# Mutating a minibinder against a Gordonia CdaR family regulator

The target, a CdaR family transcriptional regulator from Gordonia (possibly one domain of it): MTPNATAGRIDRLSPDVRGLADRVADDVVDDALGRLAVVVVDVTDIGGVESVLDAMTQWQTTGRVSKDTLKRLDAAMVQRDVDGLAAHRAGDALTQRVHFRAARGLTCLAIIFDADIAARRRMREAVYEASVALGGSAGVVGVLVDFT

The starting minibinder, 85 residues long: RRREEEEEGSDDDDEDFEQVGQEIYNLYYEMLAKALEKFQRKLKKEKDGEMSPDDIMELMKDMLRQYEDVIDQIEEELLERRRRQ

Backbone model:
């Protein structure tokens, strides 16, 4: 049996963040995650990506994001990781960090918007990815406190 | 981080935290480069020149998912190094 390392990822966050995420009631998880998505898009500056715009619009207007749009988010994430690797090889640390965080932001959105993932699991995974994308947990805490 | 061991003069800690962050990015991309090298060898063995760009992208995503725990391992190693200081 292969260990599922992703199941314990939120446990590596500080106890304050884990406790806060667990206190978000099931019936407001989607609202909290929607707001987290907005913060992630703004901070990682991915709002100009077409698949992000489409996903945010679909979420806002229908509460759902299509499978095709989720695939486009994944493709954008892979492109950003490729770009970050190129920046790493060029010794361009600033550009490397920008692409790294953008790729983690895109991963975060793909988790938030994936209706096939149960809401509690989406919360756990998205909080982790957002913390990496935002460079720490402060932005995540700032969102979640309004929903507890 | 450690609230029980309150520290004075956190300026050095801030610089260490930023350096640890850059090491995480560097190690992530070093491992990504190795994963992509393995991927390119697999691609040449199996279907060189017959895969669409979309198929190539899906294989790359699958390889990158295999390394999703890399950040966690790097963070544990870097935090352990910091604790030894």
């Amino acid at each position: 049996m292969t260990p599922n390392a992703t199941a314990g990822r939120i446990d590596r966050l500080s106890p304050d963040v884990r406790g806060l995420a667990d206190r978000v009631a099931d019936d407001v998880v989607d609202d909290a995650l929607g707001r987290l998505a907005v913060v992630v898009v703004d901070v990682t500056d991915i709002g100009g990506v077409e698949s992000v715009l489409d996903a945010m619009t679909q979420w806002q207007t229908t509460g759902r994001v299509s499978k095709d749009t989720l695939k486009r988010l994944d493709a954008a994430m892979v492109q950003r990781d490729v770009d970050g690797l190129a920046a790493h090889r060029a010794g361009d640390a600033l550009t490397q960090r920008v692409h790294f965080r953008a790729a983690r932001g895109l991963t975060c959105l793909a988790i938030i918007f994936d209706a096939d993932i149960a809401a509690r699991r989406r919360m756990r995974e998205a909080v982790y990815e957002a913390s990496v994308a935002l460079g720490g947990s402060a932005g995540v805490v700032g969102v979640l406190v309004d929903f507890t | 981080r450690r609230r029980e061991e309150e520290e004075e003069g956190s300026d050095d800690d801030d610089e260490d935290f930023e350096q640890v962050g850059q090491e995480i990015y560097n190690l992530y991309y070093e491992m990504l480069a190795k994963a992509l090298e393995k991927f390119q060898r697999k691609l040449k063995k199996e279907k060189d020149g017959e895969m669409s760009p979309d198929d190539i992208m899906e294989l790359m995503k699958d390889m990158l998912r295999q390394y999703e725990d890399v950040i966690d391992q790097i963070e544990e190693e870097l935090l352990e190094r910091r604790r030894r200081q």

The site is mostly helical. The binder's first helix lies against target Asp81, Leu85, His88, Gln96, Arg97 and Phe100. Its second helix runs from target Asp74, Ala75 and Val78 to target Arg12 and Tyr128.

All structures and outcomes here are computed predictions, and none has been checked by experiment. Each step mutates the baseline, meaning the best design so far. Target residues are labelled as such, and all others are the binder's.

## Step 1: Tyr25 to Leu, Glu75 to Gln

Together, these mutations are predicted to stabilize the complex, and both enter the baseline. Leu25, in the first helix, keeps the tyrosine's packing against target Arg97 and Phe100 but gives up hydrogen bonds to target Gln96 and Arg101. Position 75 only grazes target Tyr128, before and after. The binder shifts, and Tyr28 loses its hydrogen bond to target Arg104, so the contacts do not explain the gain.

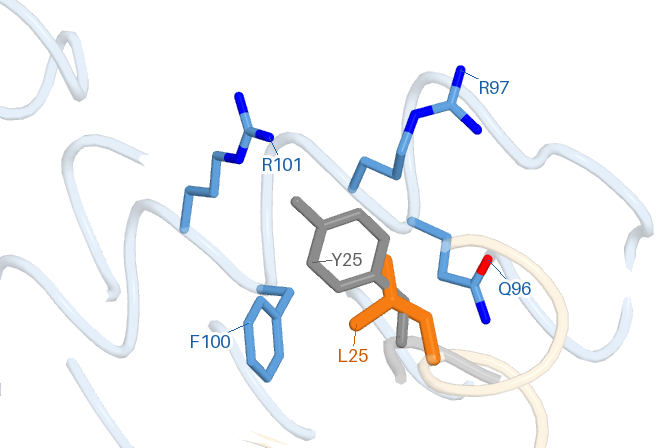
Tyr25 to Leu, with the old side chain gray, the new one orange, and target Gln96, Arg97, Phe100 and Arg101 blue. The close-ups each come from a single predicted structure, whose polar contacts are dashed; only those that persist from model to model count as bonds in the text.

## Step 2: Glu80 to Leu, Arg82 to Met

Computed binding hardly moves with this pair, so the baseline stands. Near the end of the second helix, Met82 rests against target Gly135, where arginine had no lasting contact. Leu80, like the glutamate, only brushes target Arg12. Tyr28 regains its bond to target Arg104, but added contacts need not add up to an improvement.

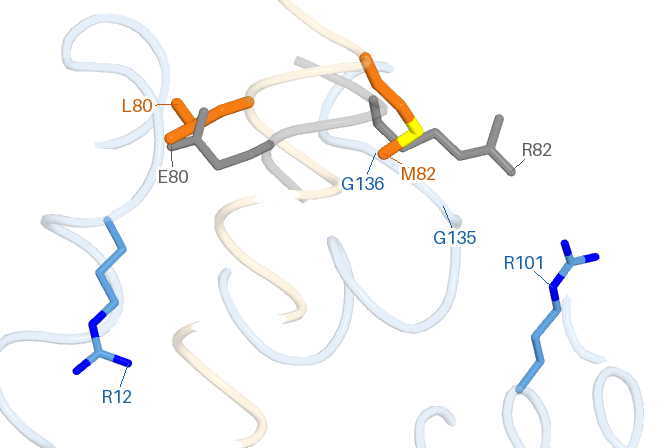
Arg82 to Met and Glu80 to Leu, with target Arg12, Arg101, Gly135 and Gly136.

## Step 3: Glu18 to Tyr, Asp54 to Arg

These mutations are predicted to be tolerated without benefit and are not kept. Glu18 and Asp54 give up salt bridges to target Arg97 and Lys71, respectively. The binder repositions, and Tyr18 lies against target Ser131 and Ser137, which may help offset those losses.

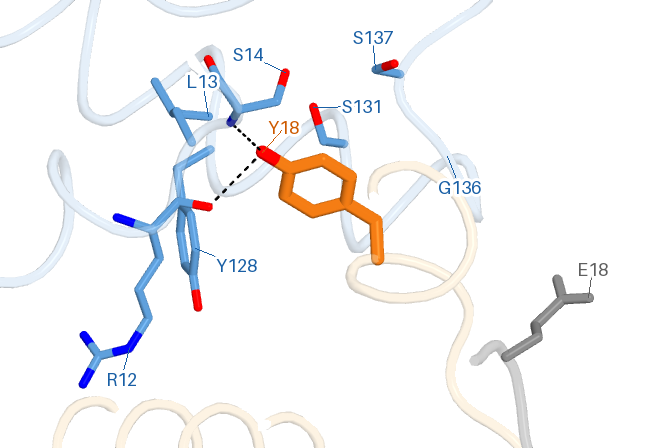
Glu18 to Tyr, with the old binder overlaid on the new pose, near target Ser131 and Ser137.

## Step 4: Tyr29 to Arg

Arginine at 29 is predicted to be severely damaging, and tyrosine stays. Tyr29 extends from the first helix among target Asp81, Gly84, Leu85, His88, Gln96 and Phe100, whereas the variant cannot be placed reliably. A flexible, charged chain is probably a poor substitute for a broad ring here.

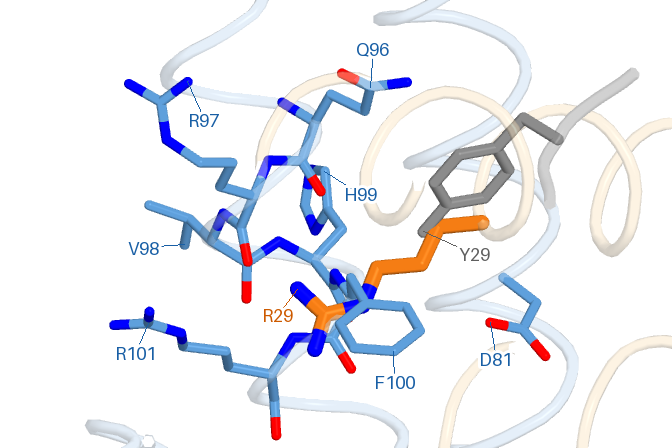
Tyr29 to Arg, overlaid on the earlier pose, near target Asp81, Gln96 and Phe100.

## Step 5: Asp69 to Asn, Gln75 to Arg, Arg83 to Leu

This trio is about level with the baseline by the score and is set aside. Arg75 reaches farther than glutamine, hydrogen bonding to target Tyr128 and packing against both it and target Val132. Positions 69 and 83, also in the second helix, make no stable contact in either form. The new contacts bring no evident net benefit.

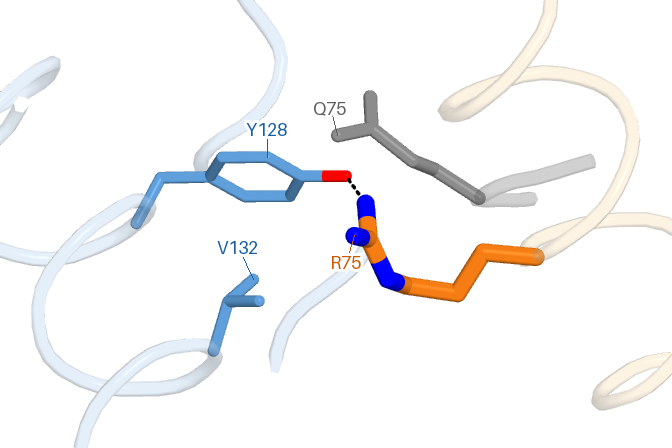
Gln75 to Arg, with the old binder overlaid on the new pose, beside target Tyr128 and Val132.

## Step 6: Tyr28 to Glu

Computed binding goes down sharply with glutamate at 28, so it is discarded. Tyr28, in the first helix, hydrogen bonds to target Asp81 and packs against both it and target Phe100. The variant has no dependable binding mode, plausibly because it removes the ring and brings a negative charge toward an aspartate.

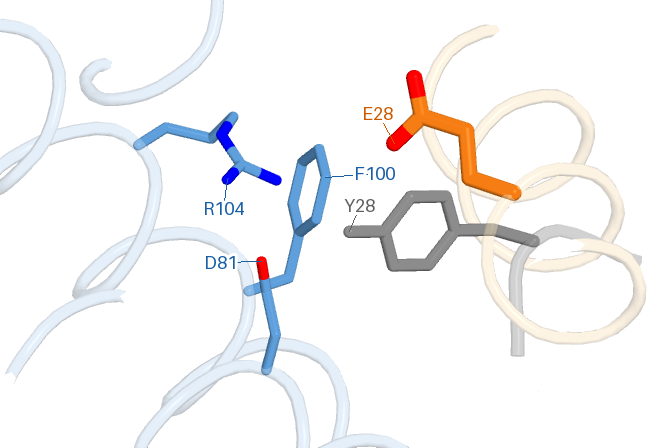
Tyr28 to Glu, with target Asp81, Phe100 and Arg104.

## Step 7: Met57 to Val, Lys61 to Ile

This second-helix pair is expected to enhance affinity and joins the baseline. Val57 keeps methionine's contact with target Ala75 but no longer reaches target Val78. Ile61 trades lysine's salt bridge to target Asp74 for packing against target Asp74 and Val78, and Tyr28 recovers its bond to target Arg104. Compact, branched side chains may suit this partly nonpolar patch, though neither mutation is tested alone.

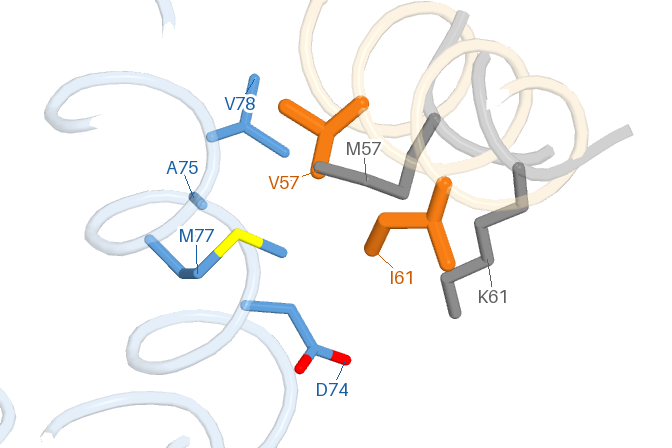
Met57 to Val and Lys61 to Ile, with target Asp74, Ala75, Met77 and Val78.

## Step 8: Leu32 to Ala, Asp72 to Glu, Glu76 to Gln

The combination is predicted to destabilize the complex greatly and is dropped. In the baseline, Leu32 leans on target Asp81, Asp72 forms salt bridges with target Arg9 and Arg12, and Glu76 also pairs with target Arg12. No trustworthy arrangement emerges for the variant. Lost bulk at 32, altered reach at 72 and lost charge at 76 could each contribute.

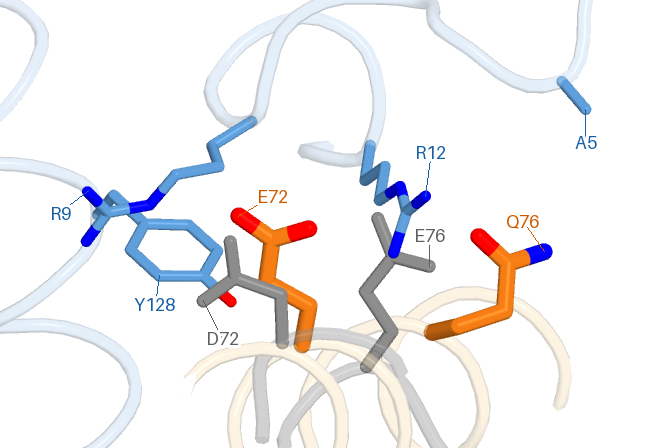
Asp72 to Glu and Glu76 to Gln, with target Arg9, Arg12 and Tyr128.

## Step 9: Glu4 to Leu, Glu8 to Tyr, Tyr29 to Phe

By the score, this variant is inferior, and the baseline holds. Loop positions 4 and 8 have little or no target contact. In a shifted pose, Phe29 keeps the tyrosine's packing partners but lacks the hydroxyl that bonds to the backbone of target Phe100. That loss is a likely cause, although the loop mutations cannot be excluded.

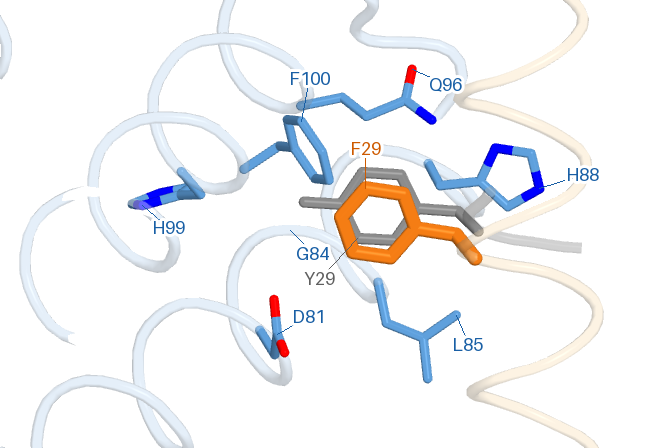
Tyr29 to Phe, with target Leu85, His88, Gln96 and Phe100.

## Step 10: Leu32 to Tyr

Tyrosine at 32 is expected to reduce affinity, so leucine remains. Both sit against target Asp81, but with the larger ring, nearby Tyr29 loses its bond to the backbone of target Phe100. The extra bulk may disturb this neighbour one helical turn away.

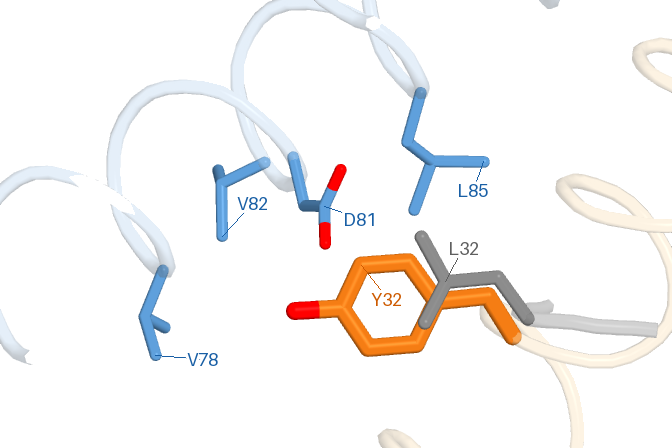
Leu32 to Tyr, with target Val78, Asp81, Val82 and Leu85.

## Step 11: Asn26 to Ser

With serine at 26, computed binding goes down, and the mutation is not kept. Asn26, in the first helix, hydrogen bonds to target His88 and Gln96, which the shorter serine scarcely reaches. Gln22 also loses its bond to target Arg97. These losses may matter here because little else changes to compensate.

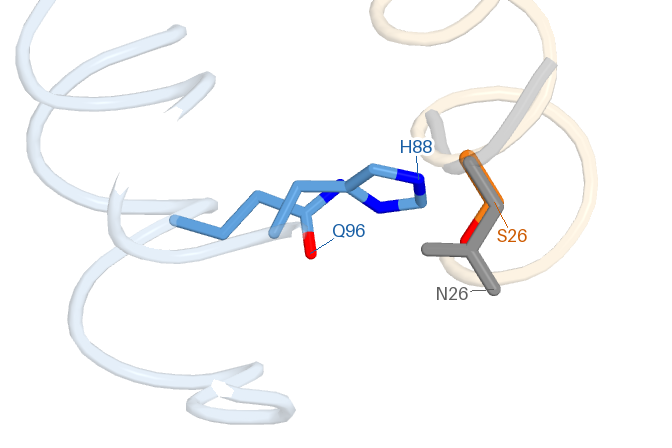
Asn26 to Ser, with target His88 and Gln96.

## Step 12: Tyr28 to Gln, Leu36 to Gln

The pair is predicted to be highly damaging and is rejected. In the baseline, Tyr28 bonds to target Asp81 and Arg104 and lies against target Phe100, while Leu36 merely skims target Leu85. The variant's placement is too uncertain to read contacts from, but the missing ring at 28 seems the likelier cause.

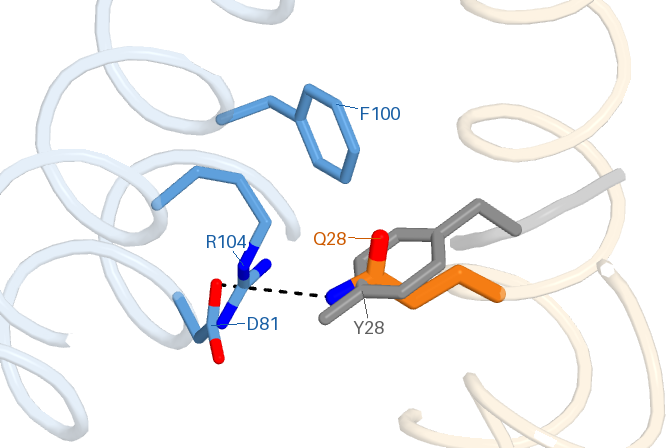
Tyr28 to Gln, with target Asp81, Phe100 and Arg104.

## Step 13: Tyr28 to Trp, Tyr29 to Asp, Ile61 to Thr

This variant is far inferior by the score and goes no further. It replaces both hydrogen-bonding tyrosines beside target Phe100, along with the isoleucine against target Asp74 and Val78. No convincing complex is modelled. With so much changed, the step cannot tell us whether tryptophan alone would fit.

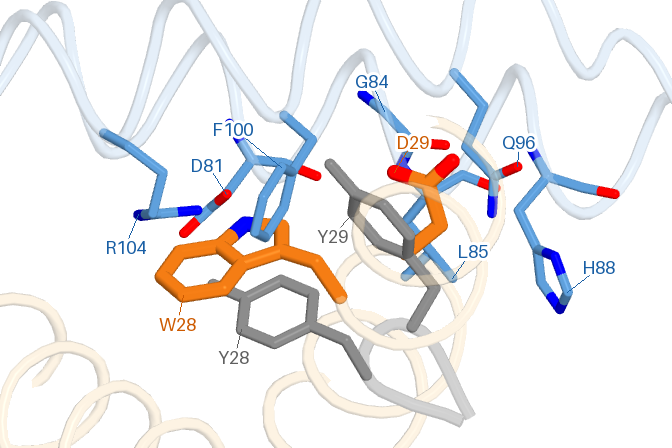
Tyr29 to Asp and Tyr28 to Trp, overlaid on the earlier pose, near target Asp81, His88, Phe100 and Arg104.

## Step 14: Met60 to Tyr

Tyrosine at 60 is predicted to be advantageous and is carried forward. Met60, in the second helix, touches only target Val78. Tyr60 spreads across target Met77, Val78 and Asp81 and hydrogen bonds to that aspartate, while Ile61 exchanges target Val78 for target Met77. A ring tipped with a hydroxyl appears well matched to a nonpolar patch bordered by an acid.

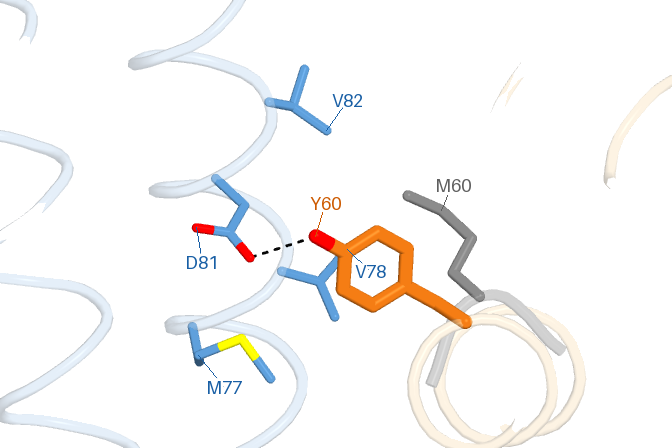
Met60 to Tyr, with target Met77, Val78, Asp81 and Val82.

## Step 15: Gly21 to Tyr, Asn26 to Ala, Glu76 to Asp

Computed binding goes up with these three, giving a new baseline. Tyr21 lies against target Arg97, where glycine had no lasting contact. Asp76 keeps the salt bridge to target Arg12 and adds hydrogen bonding to target Tyr128. Nearby, Gln75 bonds to target Arg9 and Leu79 meets target Tyr128.

These gains apparently outweigh the losses: Ala26 cannot make asparagine's bonds to target His88 and Gln96, Gln22 loses bonds to target Gln96 and Arg97, and Glu68 loses its salt bridge to target Arg9. No single mutation can take the credit.

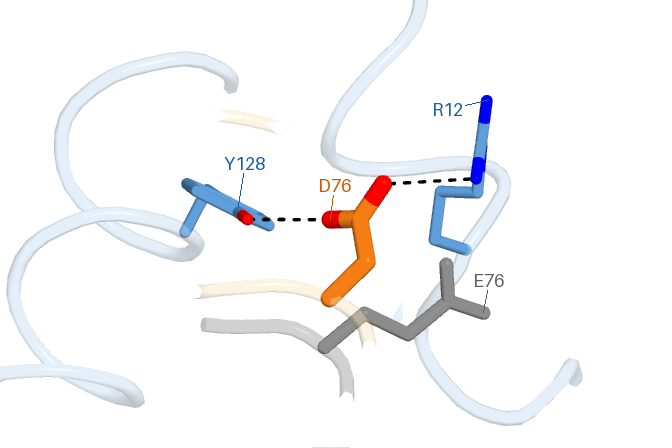
Glu76 to Asp, with target Arg12 and Tyr128.

## Step 16: Tyr29 to Gln

Glutamine at 29 is expected to reduce affinity drastically, and the baseline is unchanged. The ring that fits among target Gly84, Leu85, His88, Gln96 and Phe100 is gone, and the binder finds no reliable position. As with arginine, the ability to hydrogen bond seems insufficient without aromatic packing.

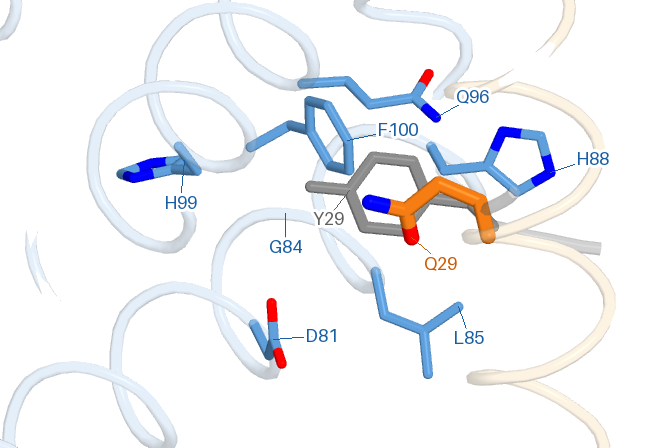
Tyr29 to Gln, with target Leu85, His88, Gln96 and Phe100.

## Step 17: Asp12 to Glu, Leu32 to Val

These mutations are predicted to destabilize the complex markedly, and neither is kept. Loop position 12 has no persistent contact either way. Val32 retains contact with target Asp81 and adds target Leu85, but Glu30 loses its bond to target His88 and Tyr60 leaves target Met77. Valine's poorer fit in helices may contribute, though the contacts hardly explain so large a drop.

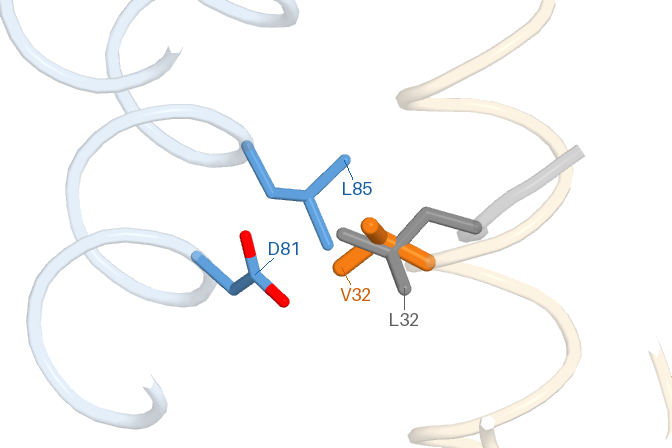
Leu32 to Val, with target Asp81 and Leu85.

## Step 18: Leu25 to Tyr, Glu30 to Leu

Computed binding falls steeply with this first-helix pair, so the baseline stays. Leu30 forfeits glutamate's hydrogen bond and packing with target His88. Tyr25 touches target Arg97 and Phe100 as leucine does, but Tyr21 loses its contact with that arginine, perhaps through crowding. Either mutation could be responsible.

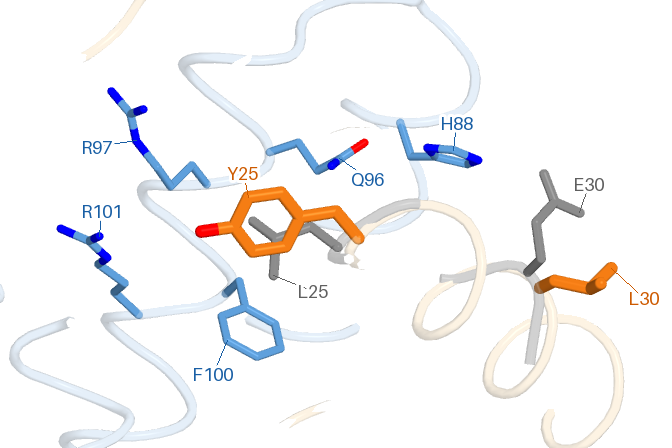
Leu25 to Tyr and Glu30 to Leu, with target His88, Arg97 and Phe100.

## Step 19: Asp11 to Ile, Asp54 to Glu

Predicted affinity is essentially unchanged by this pair, which is not adopted. Loop position 11 makes no lasting contact in either form, and position 54 gives up only a glancing touch on target Lys71. Asp72 gains a salt bridge to target Arg12 without evident benefit.

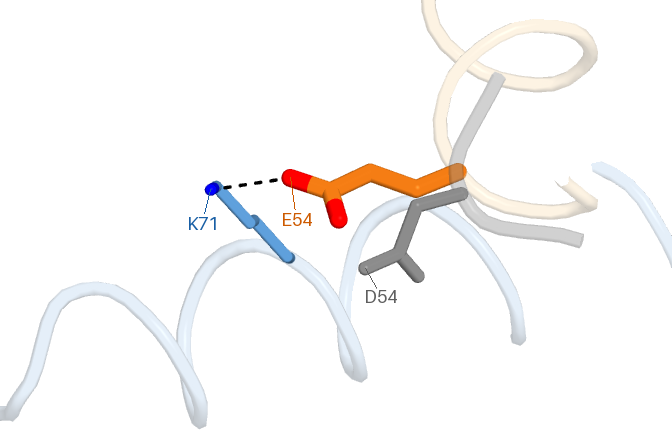
Asp54 to Glu, with target Lys71.

## The final design

The best design is the baseline from step 15, far superior to the start by the score and with a confidently predicted interface. It carries Gly21 to Tyr, Tyr25 to Leu, Asn26 to Ala, Met57 to Val, Met60 to Tyr, Lys61 to Ile, Glu75 to Gln and Glu76 to Asp.

Its sequence: RRREEEEEGSDDDDEDFEQVYQEILALYYEMLAKALEKFQRKLKKEKDGEMSPDDIVELYIDMLRQYEDVIDQIQDELLERRRRQ

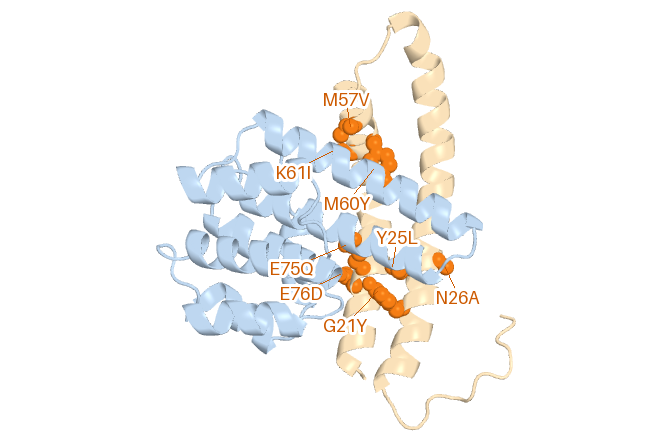
The final complex, with the target pale blue, the binder pale orange, and side chains that differ from the start as orange spheres.

## What this target wants

The predictions favor two tyrosines at the heart of the first helix. Tyr28 bonds to target Asp81 and Arg104, while Tyr29 packs among target Leu85, His88 and Phe100 and bonds to that phenylalanine's backbone. Around them, the favored design has Leu32 against target Asp81, Tyr21 and Leu25 against target Arg97, and Glu30 bonded to target His88, though the evidence for 21, 25 and 30 comes only from combined mutations.

On the second helix, the predictions favor tyrosine at 60 and, as a pair, branched nonpolar residues at 57 and 61, covering the stretch from target Asp74 to Asp81. The favored design also keeps acids at 72 and 76, facing target Arg9 and Arg12.

The predictions argue against nonaromatic polar or charged residues at 28 and 29, and against replacing Leu32 with tyrosine or, less certainly, smaller side chains. Steps that mutate the binder's early loop or its last few residues show no computed gain.